The starting design was a 116-residue nanobody (VHH) modelled against the FKBP-type domain of Mip, a peptidyl-prolyl cis-trans isomerase from Coxiella burnetii. All structures and effects on binding were computed predictions, and none was measured.

Target sequence: NDEVTVNYEGRLINGTVFDSSYKRGQPATFPLKSVIKGWQEALTRMKPGAIWEIYVPPQLAYGEQGAPGVIGPNEALIFKVNLISVKKK

Starting design: QLQLVESGGGLVQAGGSMRLSCAASGSILSSILGWHRQAPGKQRELVAAIAGDVTNYDDSVKGRFTISRDNTKNTVYLQMNSLKVEDTAVYYCARRRLPLDEGPYWGQGTQVTVSS

Co-folded model of the target and the binder:
């Protein structure tokens, strides 16, 4: 039940930013098991302090359903993820 | 668990206006917020969505409907103008947080009925 604290930016392949912790002015904390699979795979390999740019295929993101209104069906996503800390619960 | 409660629905004449509200029990920051509708015998379909600075509308409502939000009240709105009988449906508020693999979470819905 680990939690991760990150700064991140999510974009569509066309460059459109759909989410950013930087625009909110503070890092975000998520349960590791609750994030999309592409994040789970990346975060388990990252060390605190690391900054990765990850390309997440749709099957490891939101798949055929997408997130209507923002992420279309079968969209690959690009995230820049700065892992700040991991907290074991 | 975040709760979403829609209000503002009812009966309205064609050509009229109506504003729907969706109150969230917690913060709506960092959310994709949307209004969906389901007419009898049809699948639920997206009407409008807002995420950050981006809004998106189904073609059938462009120019007539406007989605907006008030982050201090944790409320999202749908202003519906120039209503048509074809807009009759149950309207649902939805919320999803990215990059979470959760949701969307739905409200209970509010009936909008447009009479000719």
């Amino acid at each position: 039940n680990d939690e991760v604290t990150v700064n991140y930016e999510g974009r569509l392949i066309n460059g459109t930013v759909f989410d950013s912790s930087y625009k909110r002015g503070q890092p975000a904390t998520f349960p590791l098991k609750s994030v999309i699979k592409g994040w789970q795979e990346a975060l388990t390999r990252m060390k605190p302090g690391a900054i990765w740019e990850i390309y997440v295929p749709p099957q490891l993101a939101y798949g055929e359903q997408g997130a209507p209104g923002v992420i279309g069906p079968n969209e690959a996503l690009i995230f820049k993820v700065n892992l700040i800390s991991v907290k074991k619960k | 668990q975040l709760q979403l409660v829609e209000s503002g629905g009812g009966l309205v004449q064609a050509g009229g206006s109506m504003r729907l509200s969706c109150a969230a029990s917690g913060s709506i920051l960092s959310s994709i917020l949307g209004w969906h509708r389901q007419a009898p015998g049809k699948q639920r379909e997206l009407v409008a969505a807002i995420a950050g600075d981006v809004t998106n509308y189904d073609d059938s409502v462009k120019g007539r409907f406007t989605i907006s939000r008030d982050n201090t009240k944790n409320t999202v709105y749908l202003q519906m103008n120039s209503l048509k009988v074809e807009d009759t449906a149950v309207y649902y508020c939805a919320r999803r947080r990215l990059p979470l693999d959760e949701g969307p979470y739905w409200g209970q819905g509010t009936q909008v009925t447009v009479s000719s």

Numbering is sequential along each chain, with no antibody scheme, and residues belong to the binder unless labelled as the target's. CDR3 residues L98, P99 and L100 lay in a largely aromatic pocket that included target Y8, F18, F30, W39, Y62 and F79. Beside it, I32 in CDR1, framework L46, and A49, A51 and N56 in CDR2 covered the target's P68–V70 loop.

The L98I variant, in CDR3, was predicted to bind more tightly than the starting design. Leucine had touched target F18, Y62 and I71, with a backbone hydrogen bond to target Y8. Isoleucine kept target F18 and Y62 but exchanged the other contacts for target D19 and F79, suggesting that its branching suited the pocket. Nearby contacts also shifted, with I32 gaining target A67 and I71 and P99 losing target Y8 and F79. This variant became the working design.

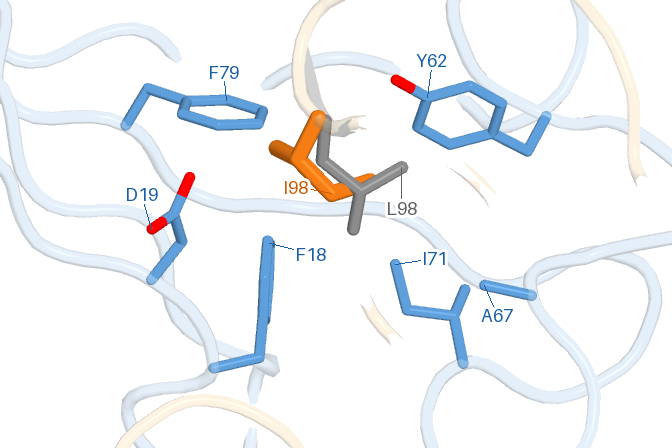
L98I is shown with the old side chain in gray, the new one in orange, and target residues including F18, D19, Y62 and F79 in blue. These views use one predicted model apiece and draw its polar contacts as dashes; some don't hold up in repeat predictions, and the text doesn't count them.

Predicted affinity with N56L, in CDR2, showed a large decline from the working design. Asparagine had hydrogen-bonded to the backbone of target G69, which a leucine side chain cannot do. That loss was a plausible cause, although the variant could not be placed reliably on the target.

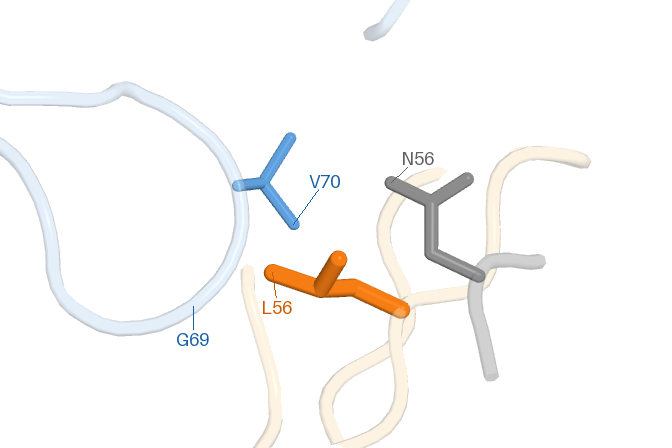
N56L is shown beside target G69 and V70.

For the variant combining S30N in CDR1 and P104I in CDR3, predicted affinity improved. Position 30 only grazed the target with either residue, whereas I104 kept proline's contact with target P68 and added target Q65. The L29 backbone gained a hydrogen bond to target R24, and the P99 backbone lost one to target Y62. Wider loop coverage may have helped, but neither substitution was tested alone. Both were carried forward.

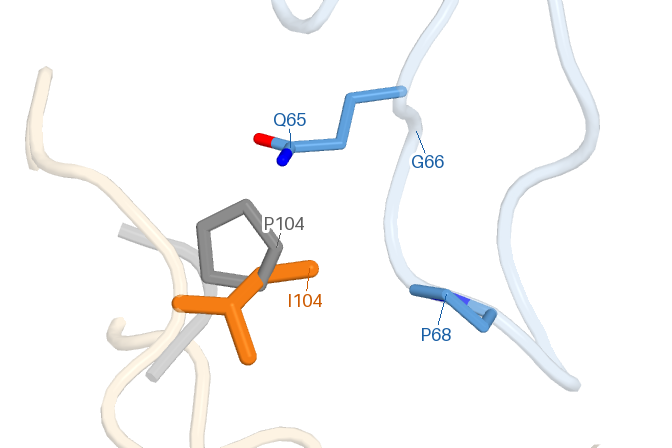
P104I is shown with target Q65, G66 and P68.

The I98L variant was expected to bind less tightly than the working design. The restored leucine still met target F18, D19 and Y62 but did not reach target F79, supporting the inference that side-chain shape mattered here even at equal size. I98 was retained.

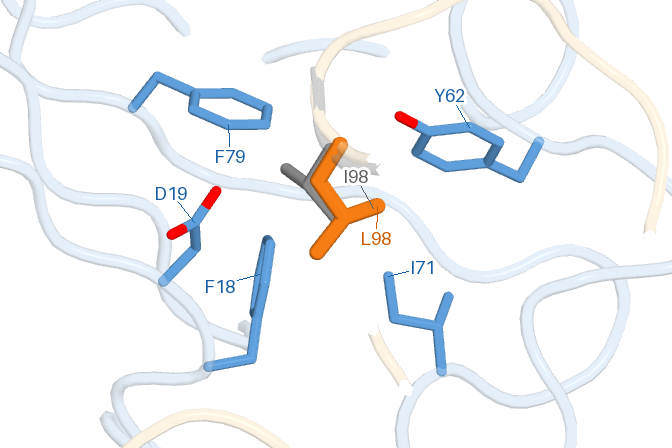
I98L is shown among target F18, D19, Y62 and F79.

Computed affinity with D101G, in CDR3, showed no clear departure from the working design. Glycine kept the backbone hydrogen bond with target S34 while giving up the contact with target I36 and a salt bridge to target K37. The side chain therefore appeared to contribute little, though D101 was retained.

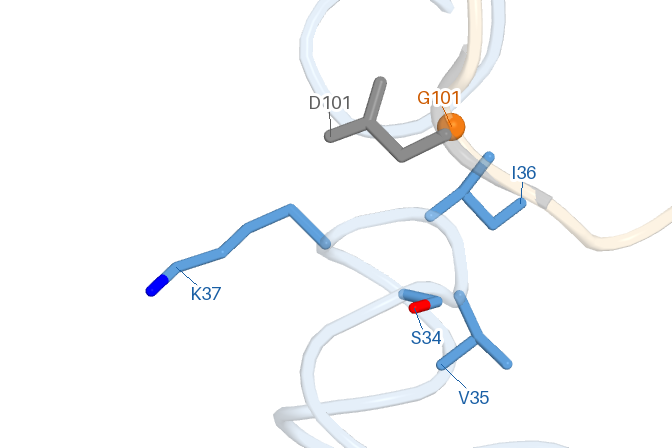
D101G is shown alongside target S34, I36 and K37.

For the D53Q variant, in CDR2, predicted affinity held steady. Aspartate's salt bridge to target K23 gave way to a glancing contact from neutral glutamine. The charge pair may have offered little net benefit, as is common where water competes for charged groups. The substitution was not adopted.

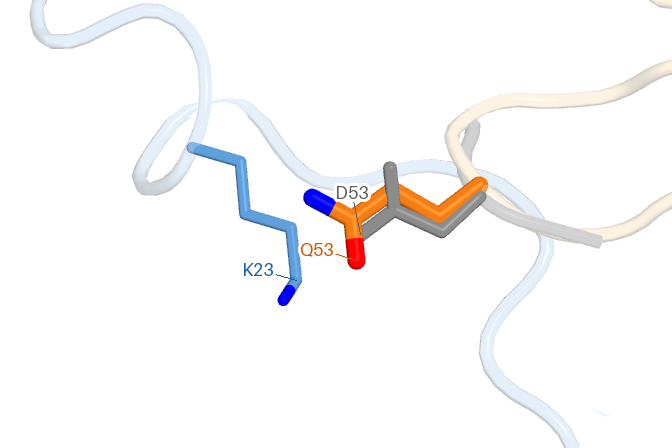
D53Q is shown next to target K23.

The variant carrying R97V and P99Y, both in CDR3, was predicted to bind far less tightly than the working design. R97 had only brushed target Y62, while P99 had rested against target F30 and W39 and shared a backbone hydrogen bond with target I36. No dependable binding geometry emerged for the variant. Tyrosine may have crowded the pocket or relaxed a turn held by proline, but the two substitutions could not be separated.

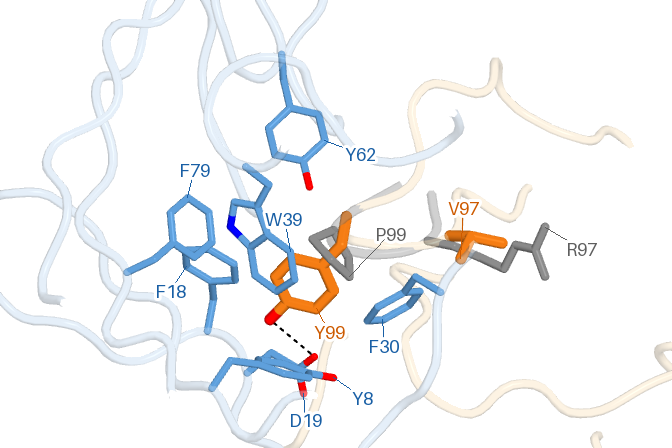
R97V and P99Y are shown with target residues including F30, W39 and Y62.

Modelled affinity with A51M, in CDR2, fell below that of the working design. Alanine had sat against target F18 and V70, whereas methionine met target F18 and D19. Contacts from L29, V54 and I98 to target R24, T16 and F79, respectively, were lost, suggesting that the longer side chain displaced the binder.

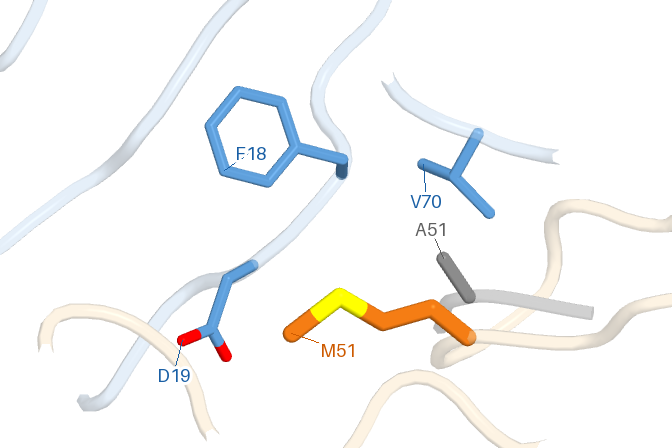
A51M is shown with target F18, D19 and V70.

For the A51L variant, predicted affinity declined sharply. Leucine retained target F18 and V70 and added target D19, and N30 gained a hydrogen bond to target R24. However, L29 lost its hold on that arginine and I32 lost target I71. Both replacements thus pointed to limited room at position 51, and alanine stayed.

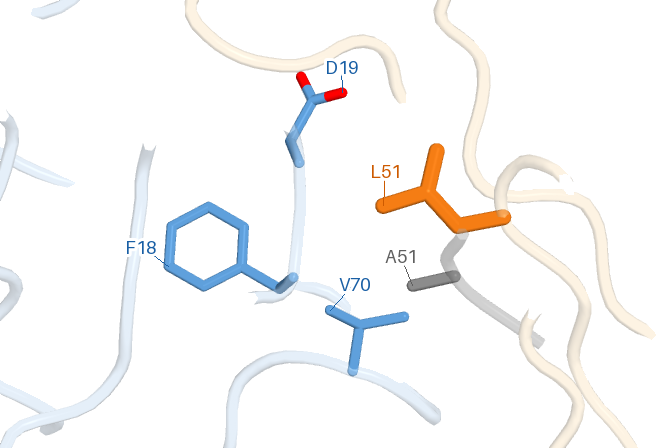
A51L is shown beside target F18, D19 and V70.

The D101E variant was expected to bind about as well as the working design. Glutamate preserved the interactions with target S34, I36 and K37, and its longer chain also lay against that lysine. As with glycine, the result suggested little dependence on this side chain, and the working design was unchanged.

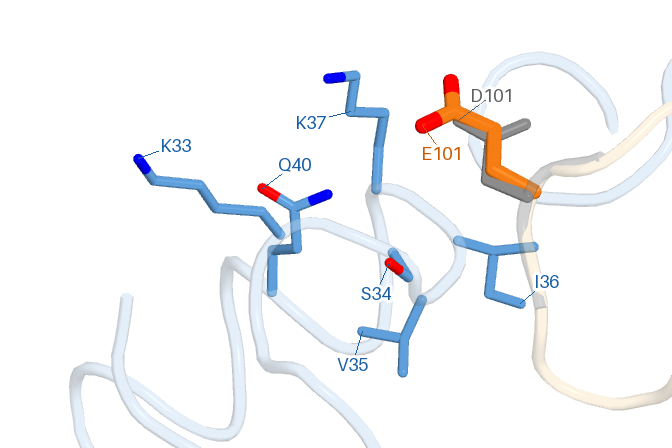
D101E is shown with target residues including S34, I36 and K37.

Predicted affinity with G52L, in CDR2, showed an improvement over the working design. Glycine had scarcely reached target F18, whereas leucine spread across target V17, F18, D19 and K23. Unlike position 51, this site apparently had room for a hydrophobic side chain to bury more surface. G52L was carried forward.

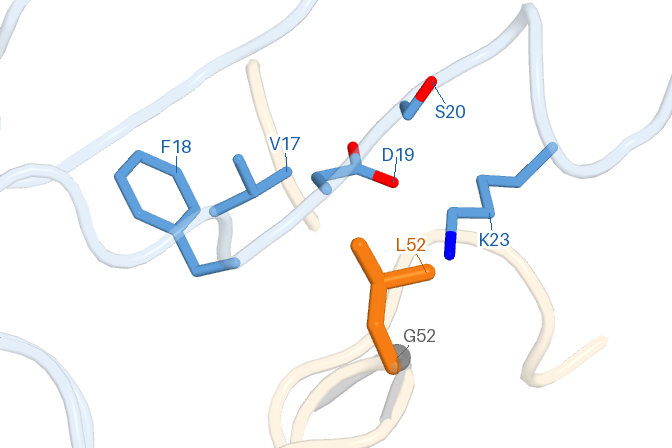
G52L is shown with target V17, F18, D19 and K23.

For the I32G variant, in CDR1, computed affinity dropped steeply. Isoleucine had bridged target F18, A67, V70 and I71, while glycine made only marginal contact with target P68 and V70. The substitution probably left a hydrophobic gap, which new contacts from A94 and R96 to target P68 did not offset.

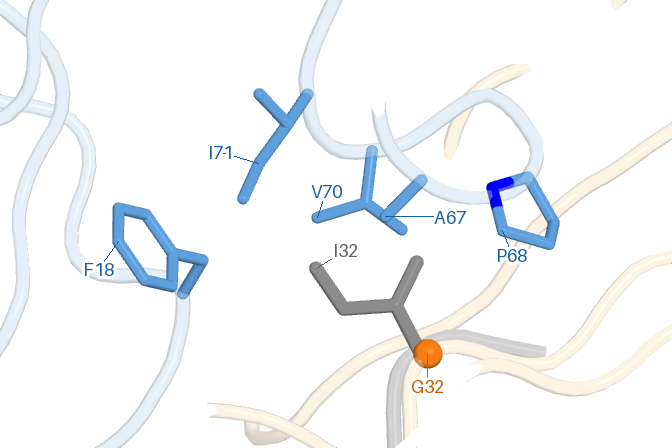
I32G is shown among target F18, A67, V70 and I71.

The L100F variant, in CDR3, was predicted to bind about as tightly as the working design. Like leucine, phenylalanine touched target F30 and S34 and hydrogen-bonded through its backbone to target Y62. The ring found no new partner and was not adopted. L29 lost its hydrogen bond to target R24, suggesting that this bond was dispensable.

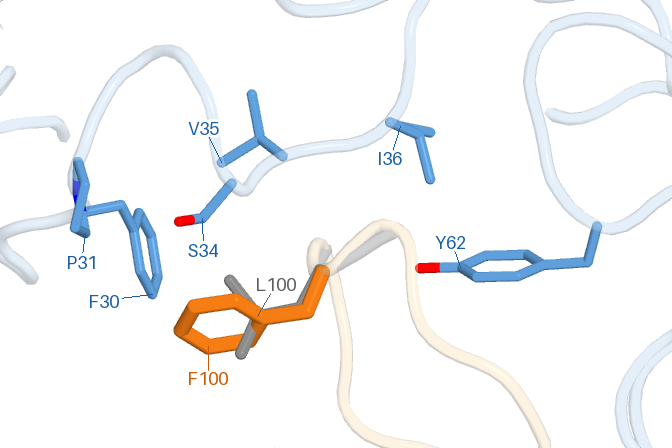
L100F is shown with target residues including F30, S34 and Y62.

Modelled affinity with L100M was level with the working design. Methionine reproduced leucine's contacts with target F30, S34 and Y62, so the position seemed to accept large hydrophobic residues of varied shape. L100 was retained.

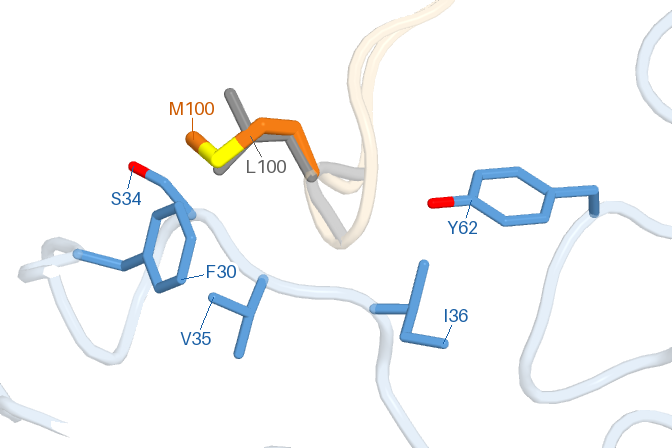
L100M is shown near target F30, S34 and Y62.

For the L52V variant, predicted affinity was essentially unchanged. Valine lost target V17 but kept target F18, D19 and K23, implying that a shorter hydrophobic side chain covered enough of this patch. Leucine remained in the working design.

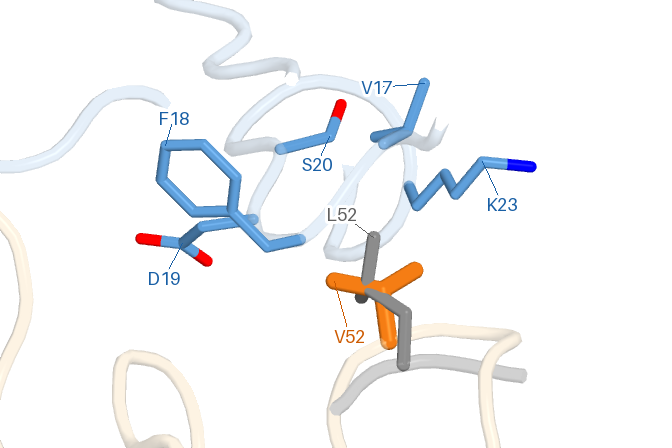
L52V is shown alongside target V17, F18, D19 and K23.

The L29D variant, in CDR1, was expected to bind about as well as the working design. Both residues lay against target R24 and hydrogen-bonded to it through the backbone, which may explain the tolerance. The added negative charge formed no salt bridge, and the substitution was not kept.

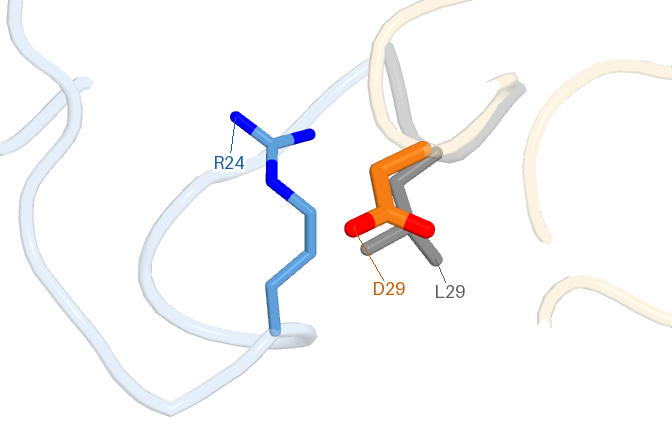
L29D is shown next to target R24.

Computed affinity with I98S showed a large decline from the working design. Isoleucine had fitted among target F18, D19, Y62 and F79, and the serine variant yielded no trustworthy placement. A small polar side chain presumably could not fill this aromatic pocket.

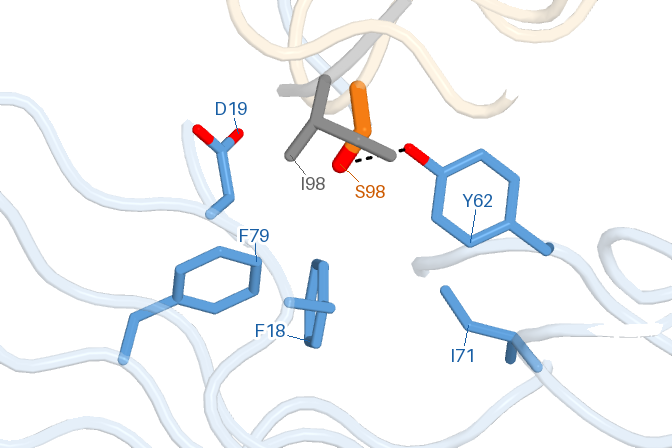
I98S is shown with target F18, D19, Y62 and F79.

The best design overall carried S30N, G52L, L98I and P104I. Its interface was modelled with confidence, and it was predicted to bind far more tightly than the starting design.

Final design: QLQLVESGGGLVQAGGSMRLSCAASGSILNSILGWHRQAPGKQRELVAAIALDVTNYDDSVKGRFTISRDNTKNTVYLQMNSLKVEDTAVYYCARRRIPLDEGIYWGQGTQVTVSS

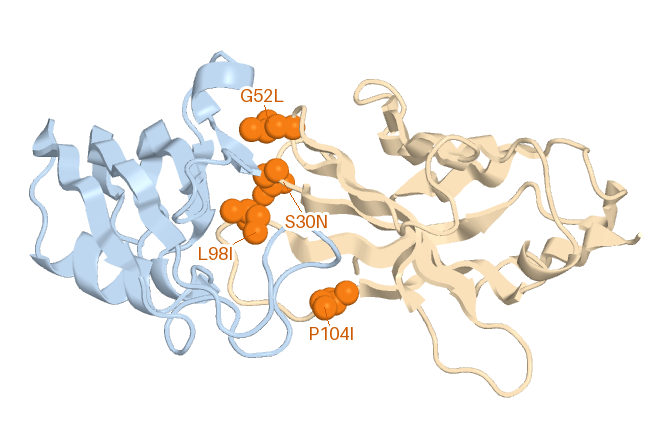
The final complex is shown with the target in pale blue, the binder in pale orange, and side chains that differ from the start as orange spheres.

Taken together, the predictions favored a binder that filled the target's aromatic pocket and covered the adjacent loop with closely fitting hydrophobic residues. Position 98 did best with isoleucine, I32 linked target F18 to the loop, and leucine or valine at 52 covered the surface around target F18 and D19. The predictions also favored a small alanine at 51 and a hydrogen-bonding asparagine at 56. Support for P99 and I104 was less direct, since each was changed only in a pair. Position 100 accepted several large hydrophobic residues, and altering charge at 29, 53 or 101 made little difference. The changes to avoid, by these predictions, were added bulk at 51, loss of hydrophobic volume at 32 or 98, a nonpolar replacement at 56, and the combination of R97V and P99Y.